# Antibody binding to a bacterial DUF5615 protein, change by change

Target, a bacterial DUF5615 domain-containing protein: MKWLADENIPLTSVKLLRQAGHDIASISESQPGLPDHKVLELAHRKELALLTFDRDFGELIFRQRLPCPPAVVYLRFVPANPGEPAQVVQAMLECLETLEGQFIVLDRDSFRKRALPEC

Starting antibody Fv: VH: QVQLVQSGAEVKKPGASVKVSCKASGYSSRYYKINWVRQATGQGLEWMGWIHMTFDATGYAQKFQGRVTMTRNTSISTAYMELSSLRSEDTAVYYCARQDLDRWYGDLRYWGQGTTVTVSS VL: QSVLTQPPSVSAAPGQKVTISCSGSSSNIGSYAVSWYQQLPGTAPKLLIYDNNKRPSGIPDRFSGSKSGTSATLGITGLQTGDEADYYCGTRGSSGKRGLVFGGGTKLTVL

Modelled complex:
């Protein structure tokens, strides 16, 4: 699974996920300021799993029906430190066989899966 | 220091169930799995499954699917493994072992002392 | 029997070196990090090596690990009588549930 971290994902967490062996690109590193619909288009076109704190991606995907990436992980918590997002994501990944076709709402102590619409 | 302390030895008859506890102390992270591994006398290590202590997710080895149930009580940092429909072949030492999830290795870094379960008629 | 194959036993004299092999496949050792565990008689297993070649704190550097392709090797130098134990390799399996697999174990005798 290849990943795209939205600009709101701390670079500390991006680096920790890379050190753990994940293939992850960052909007902060390559295209800072890219608006959400362009971030979504990029993730779809490049087949990247999207990692974000921004709830607006749910609106873009489920209400506006924009083309969606192979997976979305929406982090729904206020991070205690810049590394916590990586810690929580890695912990969630150890519980799942695959993220393919899923929109995941990830809290600090639980997660929910919702099927992505057909794109 | 992370420690895992297990419940005491059990003697059971065939057809019964056993429930072994594993209490974790010395917290360094809230994201970890407790794995259960058993070992019959003179035999190797056999992985049974894991439970995630925060997300309450489980993964069971196919051999034990349908006979094993892993649960936890987060308020006392305790994992449980229940094995039903016991047979003599289930006689073994049952270990819990902690797998920390802030790394991508799958190593079992901390082990409980083991719980002997004897199944005899 | 075991997905990971180890020799059933090895032996050497005090002060000598041994290696213990662990043979798997592309779906386990070929894809995932290998760990080694020491089990002294009557005790629980203890992590010796993780991430193929790293030692936890407190493990002396005469214990070493390596991985090549679908095989892993535990090396022990300067053998001591206290090293007499069973040794297990372990890694992730390819078959679902983020499961673990172990080798069948190797009994080391120090003669």
């Amino acid at each position: 699974m290849k990943w795209l971290a939205d600009e709101n994902i701390p670079l500390t967490s991006v680096k920790l996920l890379r050190q753990a062996g994940h293939d992850i690109a960052s909007i902060s590193e390559s295209q800072p300021g890219l608006p959400d619909h362009k971030v979504l288009e990029l993730a779809h076109r490049k087949e990247l799993a999207l990692l974000t704190f921004d709830r607006d991606f749910g609106e873009l995907i489920f209400r506006q029906r924009l083309p969606c990436p192979p997976a979305v992980v929406y982090l729904r918590f206020v991070p205690a430190n810049p590394g916590e997002p990586a810690q929580v994501v890695q912990a969630m990944l150890e519980c799942l066989e695959t993220l393919e076709g899923q929109f995941i709402v990830l809290d600090r102590d639980s997660f929910r899966k919702r099927a992505l619409p057909e794109c | 220091q992370v420690q895992l302390v297990q419940s005491g030895a059990e003697v059971k008859k065939p057809g019964a169930s056993v429930k072994v506890s594993c209490k974790a102390s010395g917290y360094s992270s809230r994201y970890y799995k407790i794995n259960w591994v058993r070992q019959a006398t003179g035999q190797g290590l056999e992985w049974m499954g894991w439970i995630h202590m925060t997300f309450d997710a489980t993964g069971y080895a196919q051999k034990f699917q349908g006979r094993v149930t892993m649960t936890r009580n987060t308020s006392i940092s305790t994992a449980y493994m229940e094995l039903s429909s016991l047979r003599s072949e289930d006689t073994a030492v049952y270990y819990c072992a902690r797998q920390d999830l802030d790394r991508w290795y799958g190593d079992l870094r901390y082990w409980g002392q083991g719980t002997t379960v004897t199944v005899s008629s | 029997q075991s997905v990971l194959t180890q020799p059933p036993s090895v032996s050497a004299a005090p002060g000598q070196k041994v290696t213990i092999s662990c043979s798997g496949s592309s779906s386990n050792i070929g894809s995932y990090a290998v760990s080694w565990y020491q089990q002294l008689p009557g005790t629980a297993p203890k992590l010796l090596i993780y991430d193929n070649n790293k030692r936890p704190s407190g493990i002396p550097d005469r214990f070493s690990g390596s991985k090549s392709g679908t095989s892993a090797t535990l090396g022990i130098t300067g053998l001591q009588t206290g090293d007499e134990a069973d040794y297990y390799c372990g890694t992730r399996g390819s078959s679902g549930k983020r499961g673990l697999v172990f080798g069948g174990g190797t009994k080391l005798t120090v003669l």

The starting site comprises the target's helical stretch from Gln87 to Cys95, the following Leu96, and the strands and loop from Leu106 to Phe111. Antibody residues are labelled heavy or light, and all others belong to the target. Numbering is sequential along each chain. All structures here are computed rather than measured, so every effect on binding is a prediction.

## Design 1

Problem: The starting antibody receives heavy p.Ser29Pro + p.Phe55Leu. Heavy Ser29 in CDR-H1 has no steady target contact, while heavy Phe55 in CDR-H2 nestles among Ala91, Met92, Cys95, Leu106, Asp109, Ser110 and Phe111. Label the variant as gain, loss or neutral for predicted binding.

Solution: Loss. Heavy Leu55 keeps all those neighbours except Leu106. Its shorter reach may be responsible, although this pairing cannot separate the two changes. The starting antibody remains the current lead.

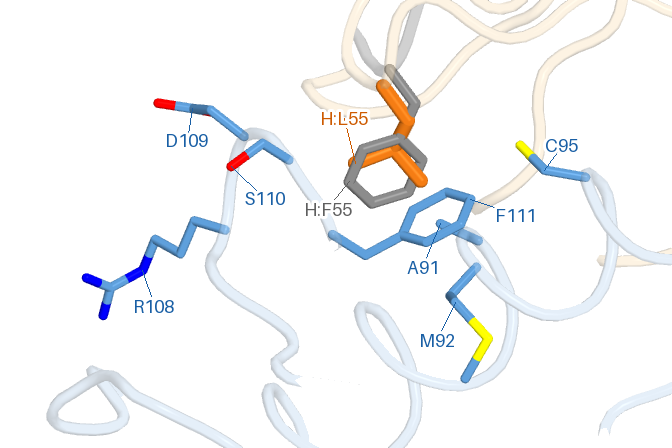
Heavy p.Phe55Leu, with the old side chain gray, the new one orange, and target residues including Met92, Cys95 and Phe111 blue. Throughout, dashed lines are the polar contacts of just the one model drawn; some don't hold up in repeat predictions, and the text doesn't count them.

## Design 2

Problem: Heavy His52 in CDR-H2 rests against Cys95, and heavy Asp102 in CDR-H3 only grazes Gln90. Would heavy p.His52Leu + p.Asp102His be expected to tighten or loosen the grip on the target?

Solution: Tighten it. Heavy Leu52 meets Ala91, while heavy His102 lies against Ala20 and hydrogen-bonds to the backbones of Gln19 and Ala20. Heavy Tyr31 also trades its Ala91 and Arg108 contacts for packing and a hydrogen bond at Glu84. Anchoring to a second helix plausibly helps, but neither change can take sole credit. Both enter the current lead.

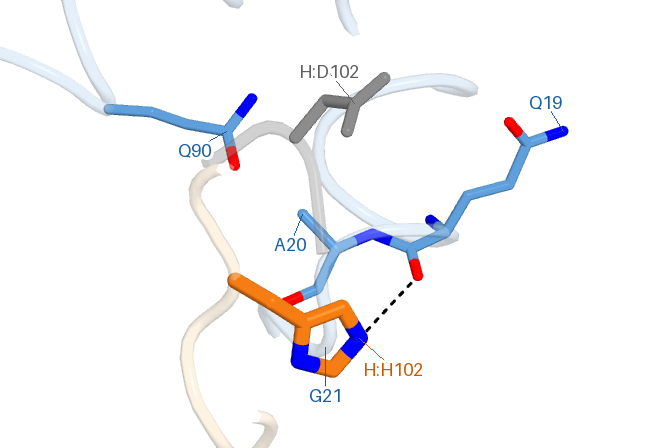
Heavy p.Asp102His near target Gln19, Ala20 and Gln90, with the old binder laid onto the new pose.

## Design 3

Problem: Heavy Tyr31 in CDR-H1 hydrogen-bonds to Glu84 and lies along Glu84, Gln87 and Val88. Evaluate the effect of heavy p.Tyr31Leu on predicted affinity.

Solution: Predicted affinity falls sharply. Heavy Leu31 touches only Gln87 and Gln90, and neighbouring heavy Arg30 loses its Arg108 hydrogen bond and Asp109 salt bridge. Losing the ring and hydroxyl that reach Glu84 probably contributes. The current lead stays.

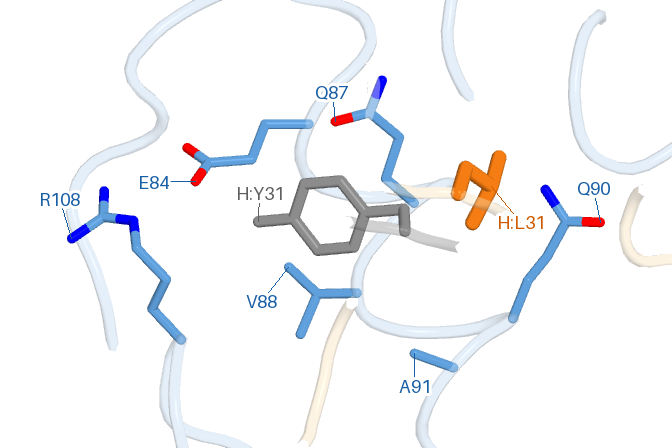
Heavy p.Tyr31Leu beside target Glu84, Gln87, Val88 and Gln90.

## Design 4

Problem: Heavy Arg103 in CDR-H3 touches Gly21 and His22 and shares a backbone-to-backbone hydrogen bond with Ala20. True or false: heavy p.Arg103Lys would outperform the current lead in modelled binding.

Solution: False, the two roughly tie. Heavy Lys103 reproduces the contacts, presumably because the backbone bond needs no guanidinium group and another long, positive side chain fits similarly. The change is not adopted.

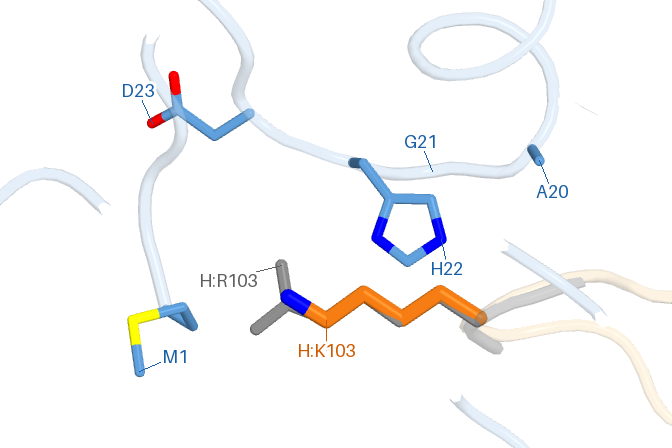
Heavy p.Arg103Lys beside target Ala20, Gly21 and His22.

## Design 5

Problem: In CDR-H3, heavy Leu101 covers Gln90, Ala91 and Glu94, while heavy Arg103 contacts Ala20, Gly21 and His22. Label heavy p.Leu101Glu + p.Arg103Leu as gain, loss or neutral for predicted binding.

Solution: Loss. Heavy Glu101 finds no lasting contact, heavy Leu103 moves to Ala91 and Glu94, and heavy His102 loses its bond to Gln19. A carboxylate probably suits the surface around Ala91 and acidic Glu94 poorly, though either change could be responsible. Neither is kept.

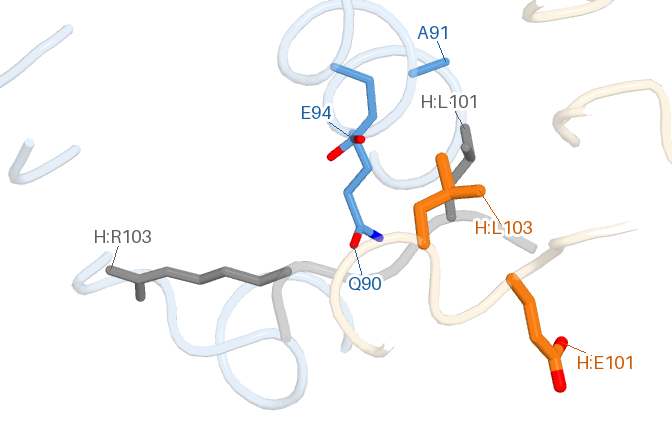
Heavy p.Leu101Glu + p.Arg103Leu near target Gln90, Ala91 and Glu94, with the old binder laid onto the new pose.

## Design 6

Problem: Heavy Met53 in CDR-H2 makes no consistent contact with the target. Would heavy p.Met53Gly tighten or loosen the predicted grip?

Solution: Tighten it. Heavy Gly53 has no steady contact either. However, heavy Thr54 leaves Ala91 and gains a hydrogen bond to the Arg108 backbone, as heavy Arg30 loses one. Glycine's backbone freedom may let the loop settle more comfortably, an indirect explanation at best. The change joins the current lead.

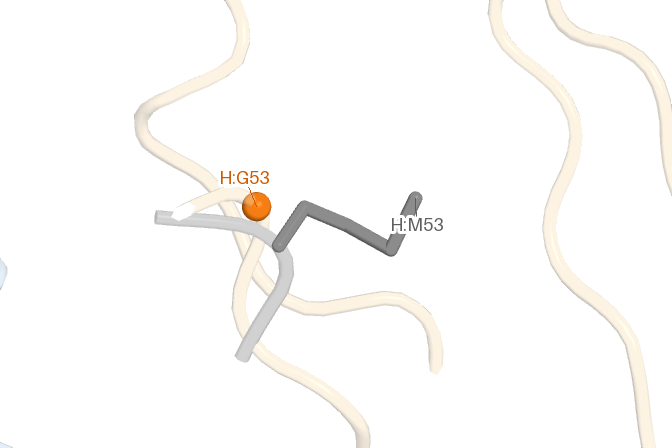
Heavy p.Met53Gly, with no target residue close enough to be drawn.

## Design 7

Problem: Heavy Tyr31 bonds to Glu84 and also touches Gln87 and Val88, while heavy Trp104 in CDR-H3 hydrogen-bonds to the Gly21 backbone. Evaluate the effect of heavy p.Tyr31Phe + p.Trp104Leu on computed affinity.

Solution: Computed affinity decreases. Heavy Phe31 retains Gln87 and Val88 but loses Glu84, and heavy Leu104 has no stable partner. Each change removes a hydrogen-bond donor, so either or both may account for the decline. The current lead stands.

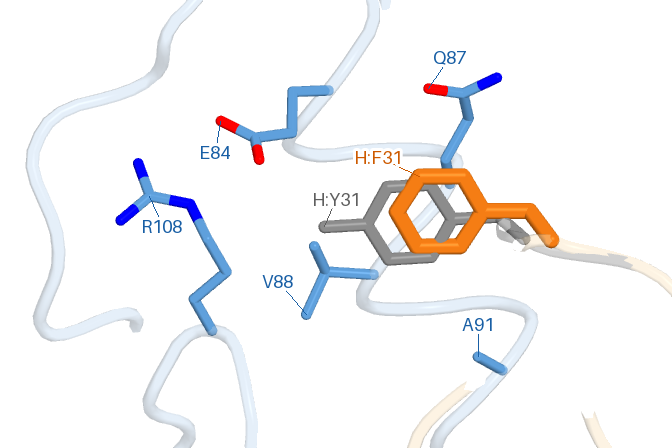
Heavy p.Tyr31Phe beside target Glu84, Gln87 and Val88.

## Design 8

Problem: Heavy p.Tyr31Ser replaces the tyrosine spanning Glu84, Gln87 and Val88 with a small, hydroxyl-bearing residue. True or false: this variant is predicted to bind better than the current lead.

Solution: False, it is expected to underperform. Heavy Ser31 touches only Gln87, its hydroxyl apparently unable to reach Glu84. Leucine, phenylalanine and serine all forfeit that hydrogen bond, suggesting that length and a donor are needed together. The tyrosine stays.

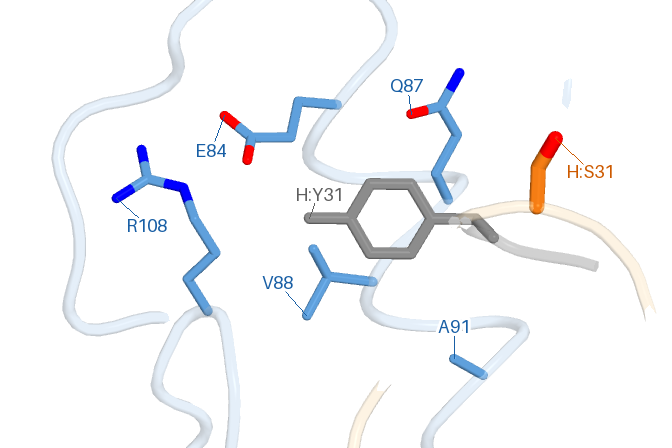
Heavy p.Tyr31Ser beside target Glu84, Gln87 and Val88.

## Design 9

Problem: Heavy Lys33 in CDR-H1 lies against Glu94 and forms a salt bridge with it. Label heavy p.Lys33Arg as gain, loss or neutral for predicted binding.

Solution: Loss, and a large one. The antibody cannot be placed reliably on the target, so contacts offer no explanation. Because the charge is preserved, arginine's bulkier tip may be the difficulty. The current lead is unchanged.

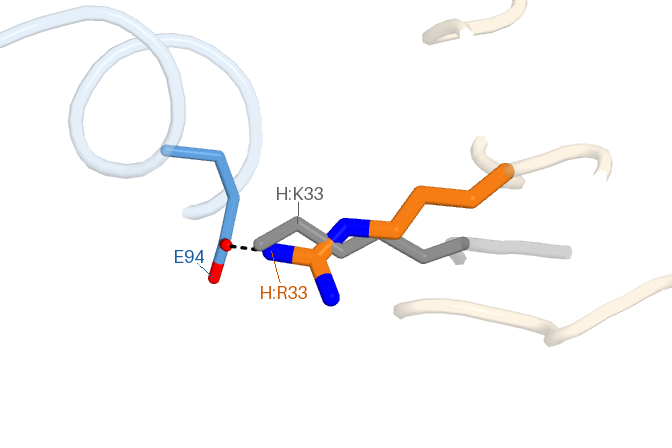
Heavy p.Lys33Arg with target Glu94.

## Design 10

Problem: Heavy Phe55 sits between Ala91, Met92 and Cys95 on the helix and Leu106, Asp109, Ser110 and Phe111 nearby. Would heavy p.Phe55Leu alone tighten or loosen the modelled grip?

Solution: Loosen it greatly. Heavy Leu55 again misses Leu106, while heavy Leu52 loses Ala91 and heavy Thr54 loses its Arg108 bond. With the change isolated, the likely reading is that an aromatic ring fills this largely hydrophobic pocket better than leucine does. The phenylalanine is retained.

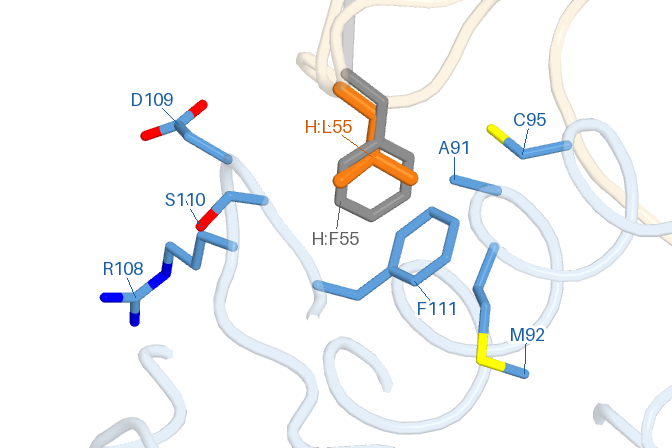
Heavy p.Phe55Leu among target Ala91, Met92, Cys95 and Phe111.

## Design 11

Problem: Heavy p.Lys33Asp puts an acidic residue in place of the lysine paired with Glu94. Evaluate its effect on predicted affinity.

Solution: Predicted affinity decreases steeply. Heavy Asp33 brings negative charge close to Glu94, the antibody shifts, and heavy Leu101 parts from Ala91 and Glu94. Repulsion in place of a salt bridge is the probable cause, and the arginine result suggests that shape matters too. The lysine remains.

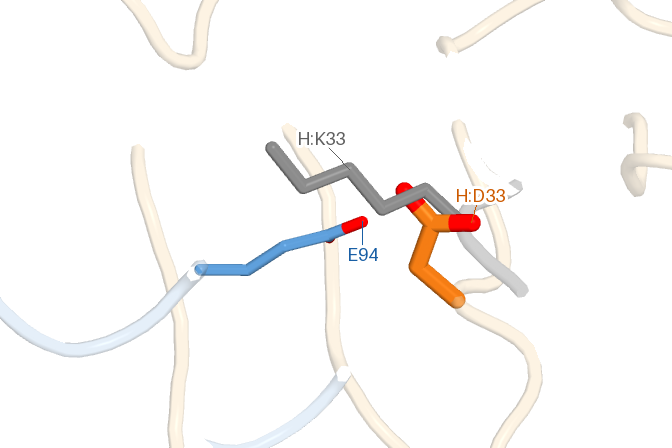
Heavy p.Lys33Asp with target Glu94.

## Design 12

Problem: Light Arg98 in CDR-L3 touches Glu94 and hydrogen-bonds to the backbones of Leu93 and Leu96. True or false: light p.Arg98Asn would outperform the current lead in computed binding.

Solution: True. Light Asn98 bonds to the backbones of Glu94 and Leu96, and the backbone of heavy Leu101 gains a hydrogen bond to Gln90. A compact, neutral amide may match the end of this helix better than a long, flexible arginine. This design becomes the current lead.

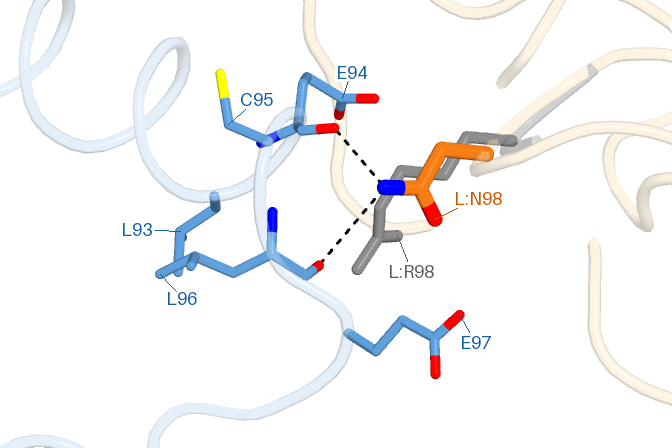
Light p.Arg98Asn beside target Leu93, Glu94 and Leu96.

## Design 13

Problem: Heavy His102 rests on Ala20 and hydrogen-bonds to the Gln19 and Ala20 backbones. Label heavy p.His102Leu as gain, loss or neutral for predicted binding.

Solution: Loss. Heavy Leu102 settles instead among Leu16, Ala86, Gln87 and Gln90, while heavy Arg103 loses its Ala20 bond and heavy Leu101 its Gln90 bond. The new packing apparently cannot repay the missing hydrogen bonds. The change is dropped.

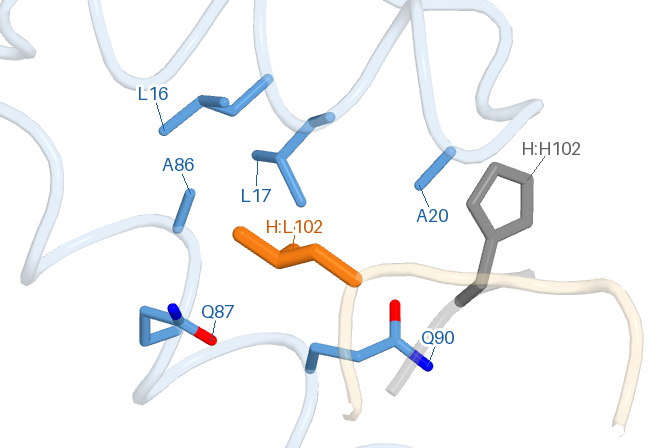
Heavy p.His102Leu near target Leu16, Ala20, Ala86 and Gln90, with the old binder laid onto the new pose.

## Design 14

Problem: Heavy p.His102Ser substitutes a small polar residue for the histidine bonded to Gln19 and Ala20. Would it tighten or loosen the predicted grip?

Solution: Loosen it greatly. Heavy Ser102 merely brushes Gln90, heavy Leu101 loses Glu94, and heavy Trp104 loses its Gly21 bond. Serine seems too short to supply either histidine's bonds or leucine's packing. The current lead holds.

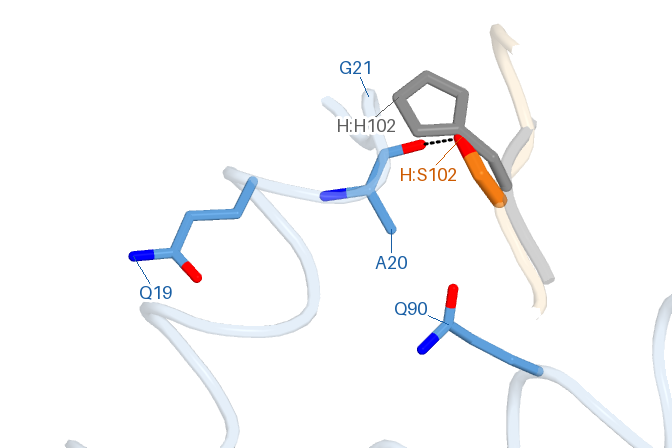
Heavy p.His102Ser near target Gln19, Ala20 and Gln90.

## Design 15

Problem: Heavy Arg30 in CDR-H1 forms a salt bridge with Asp109 and lies against the like-charged Arg108. Evaluate the effect of heavy p.Arg30Asn on modelled affinity.

Solution: No discernible effect is predicted. Heavy Asn30 makes no persistent contact, and heavy Thr54 loses a hydrogen bond to Asp109. Relief of repulsion from Arg108 may offset the lost attractions. The current lead keeps its arginine.

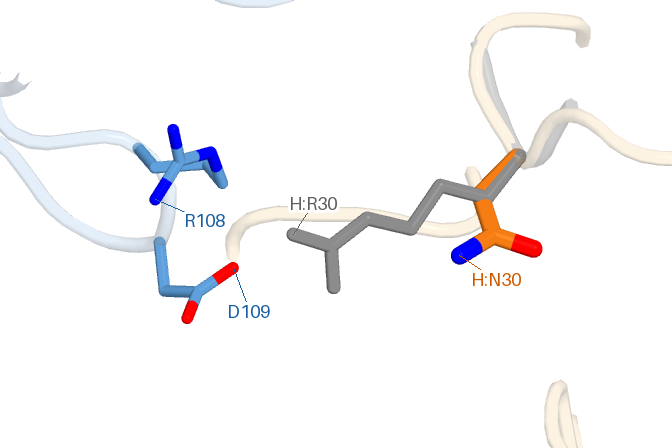
Heavy p.Arg30Asn near target Arg108 and Asp109.

## Design 16

Problem: Heavy Trp50 in CDR-H2 makes only glancing contact with Glu94. True or false: heavy p.Trp50Phe would outperform the current lead in predicted binding.

Solution: False, it is expected to fall far behind. Heavy Phe50 skims Glu94 just as lightly, but heavy Leu52 moves from Ala91 to Glu94, and heavy Thr54 loses its bonds to Arg108 and Asp109. The larger indole may brace CDR-H2 from within. The change is not kept.

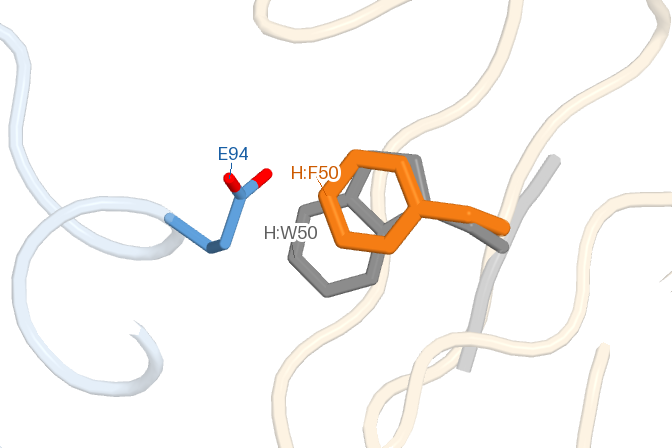
Heavy p.Trp50Phe with target Glu94.

## What this target wants

The best overall is Design 12, carrying heavy p.His52Leu + p.Met53Gly + p.Asp102His and light p.Arg98Asn. It is predicted to bind far better than the starting antibody, with a confidently modelled interface.

Final sequence: VH: QVQLVQSGAEVKKPGASVKVSCKASGYSSRYYKINWVRQATGQGLEWMGWILGTFDATGYAQKFQGRVTMTRNTSISTAYMELSSLRSEDTAVYYCARQDLHRWYGDLRYWGQGTTVTVSS VL: QSVLTQPPSVSAAPGQKVTISCSGSSSNIGSYAVSWYQQLPGTAPKLLIYDNNKRPSGIPDRFSGSKSGTSATLGITGLQTGDEADYYCGTRGSSGKNGLVFGGGTKLTVL

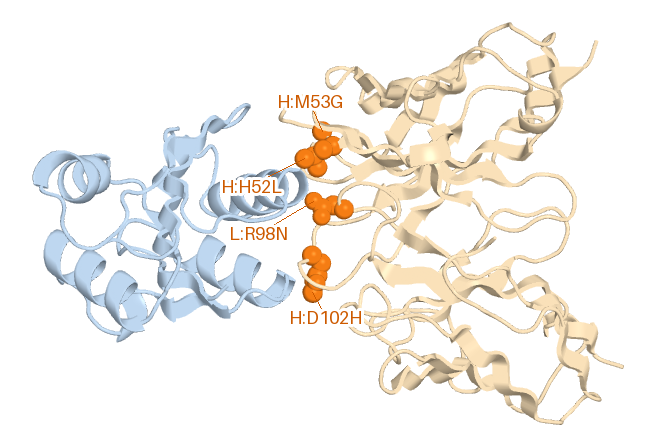
The whole final complex, with the target pale blue, the antibody pale orange, and side chains that differ from the start as orange spheres.

The predictions favor an aromatic ring at heavy Phe55 for the pocket around Met92, Leu106 and Phe111, and a long hydrogen-bond donor at heavy Tyr31 for Glu84. Around Glu94 they favor lysine at heavy position 33, accompanied by nonpolar heavy Leu101 and a second salt bridge from light Arg92, which is never varied.

They also favor polar side chains that reach the target's backbone: heavy His102 at Gln19 and Ala20, light Asn98 at Glu94 and Leu96, and possibly heavy Trp104 at Gly21. Heavy Trp50 and heavy Gly53 appear to help indirectly. Heavy position 30 tolerates asparagine, and heavy position 103 tolerates lysine.

The predictions argue against placing acidic residues near Glu94, shrinking the aromatic side chains, or trading the hydrogen bonds of heavy His102 for hydrophobic contact. Even conservative swaps, such as arginine for heavy Lys33 or phenylalanine for heavy Trp50, can carry a large predicted cost.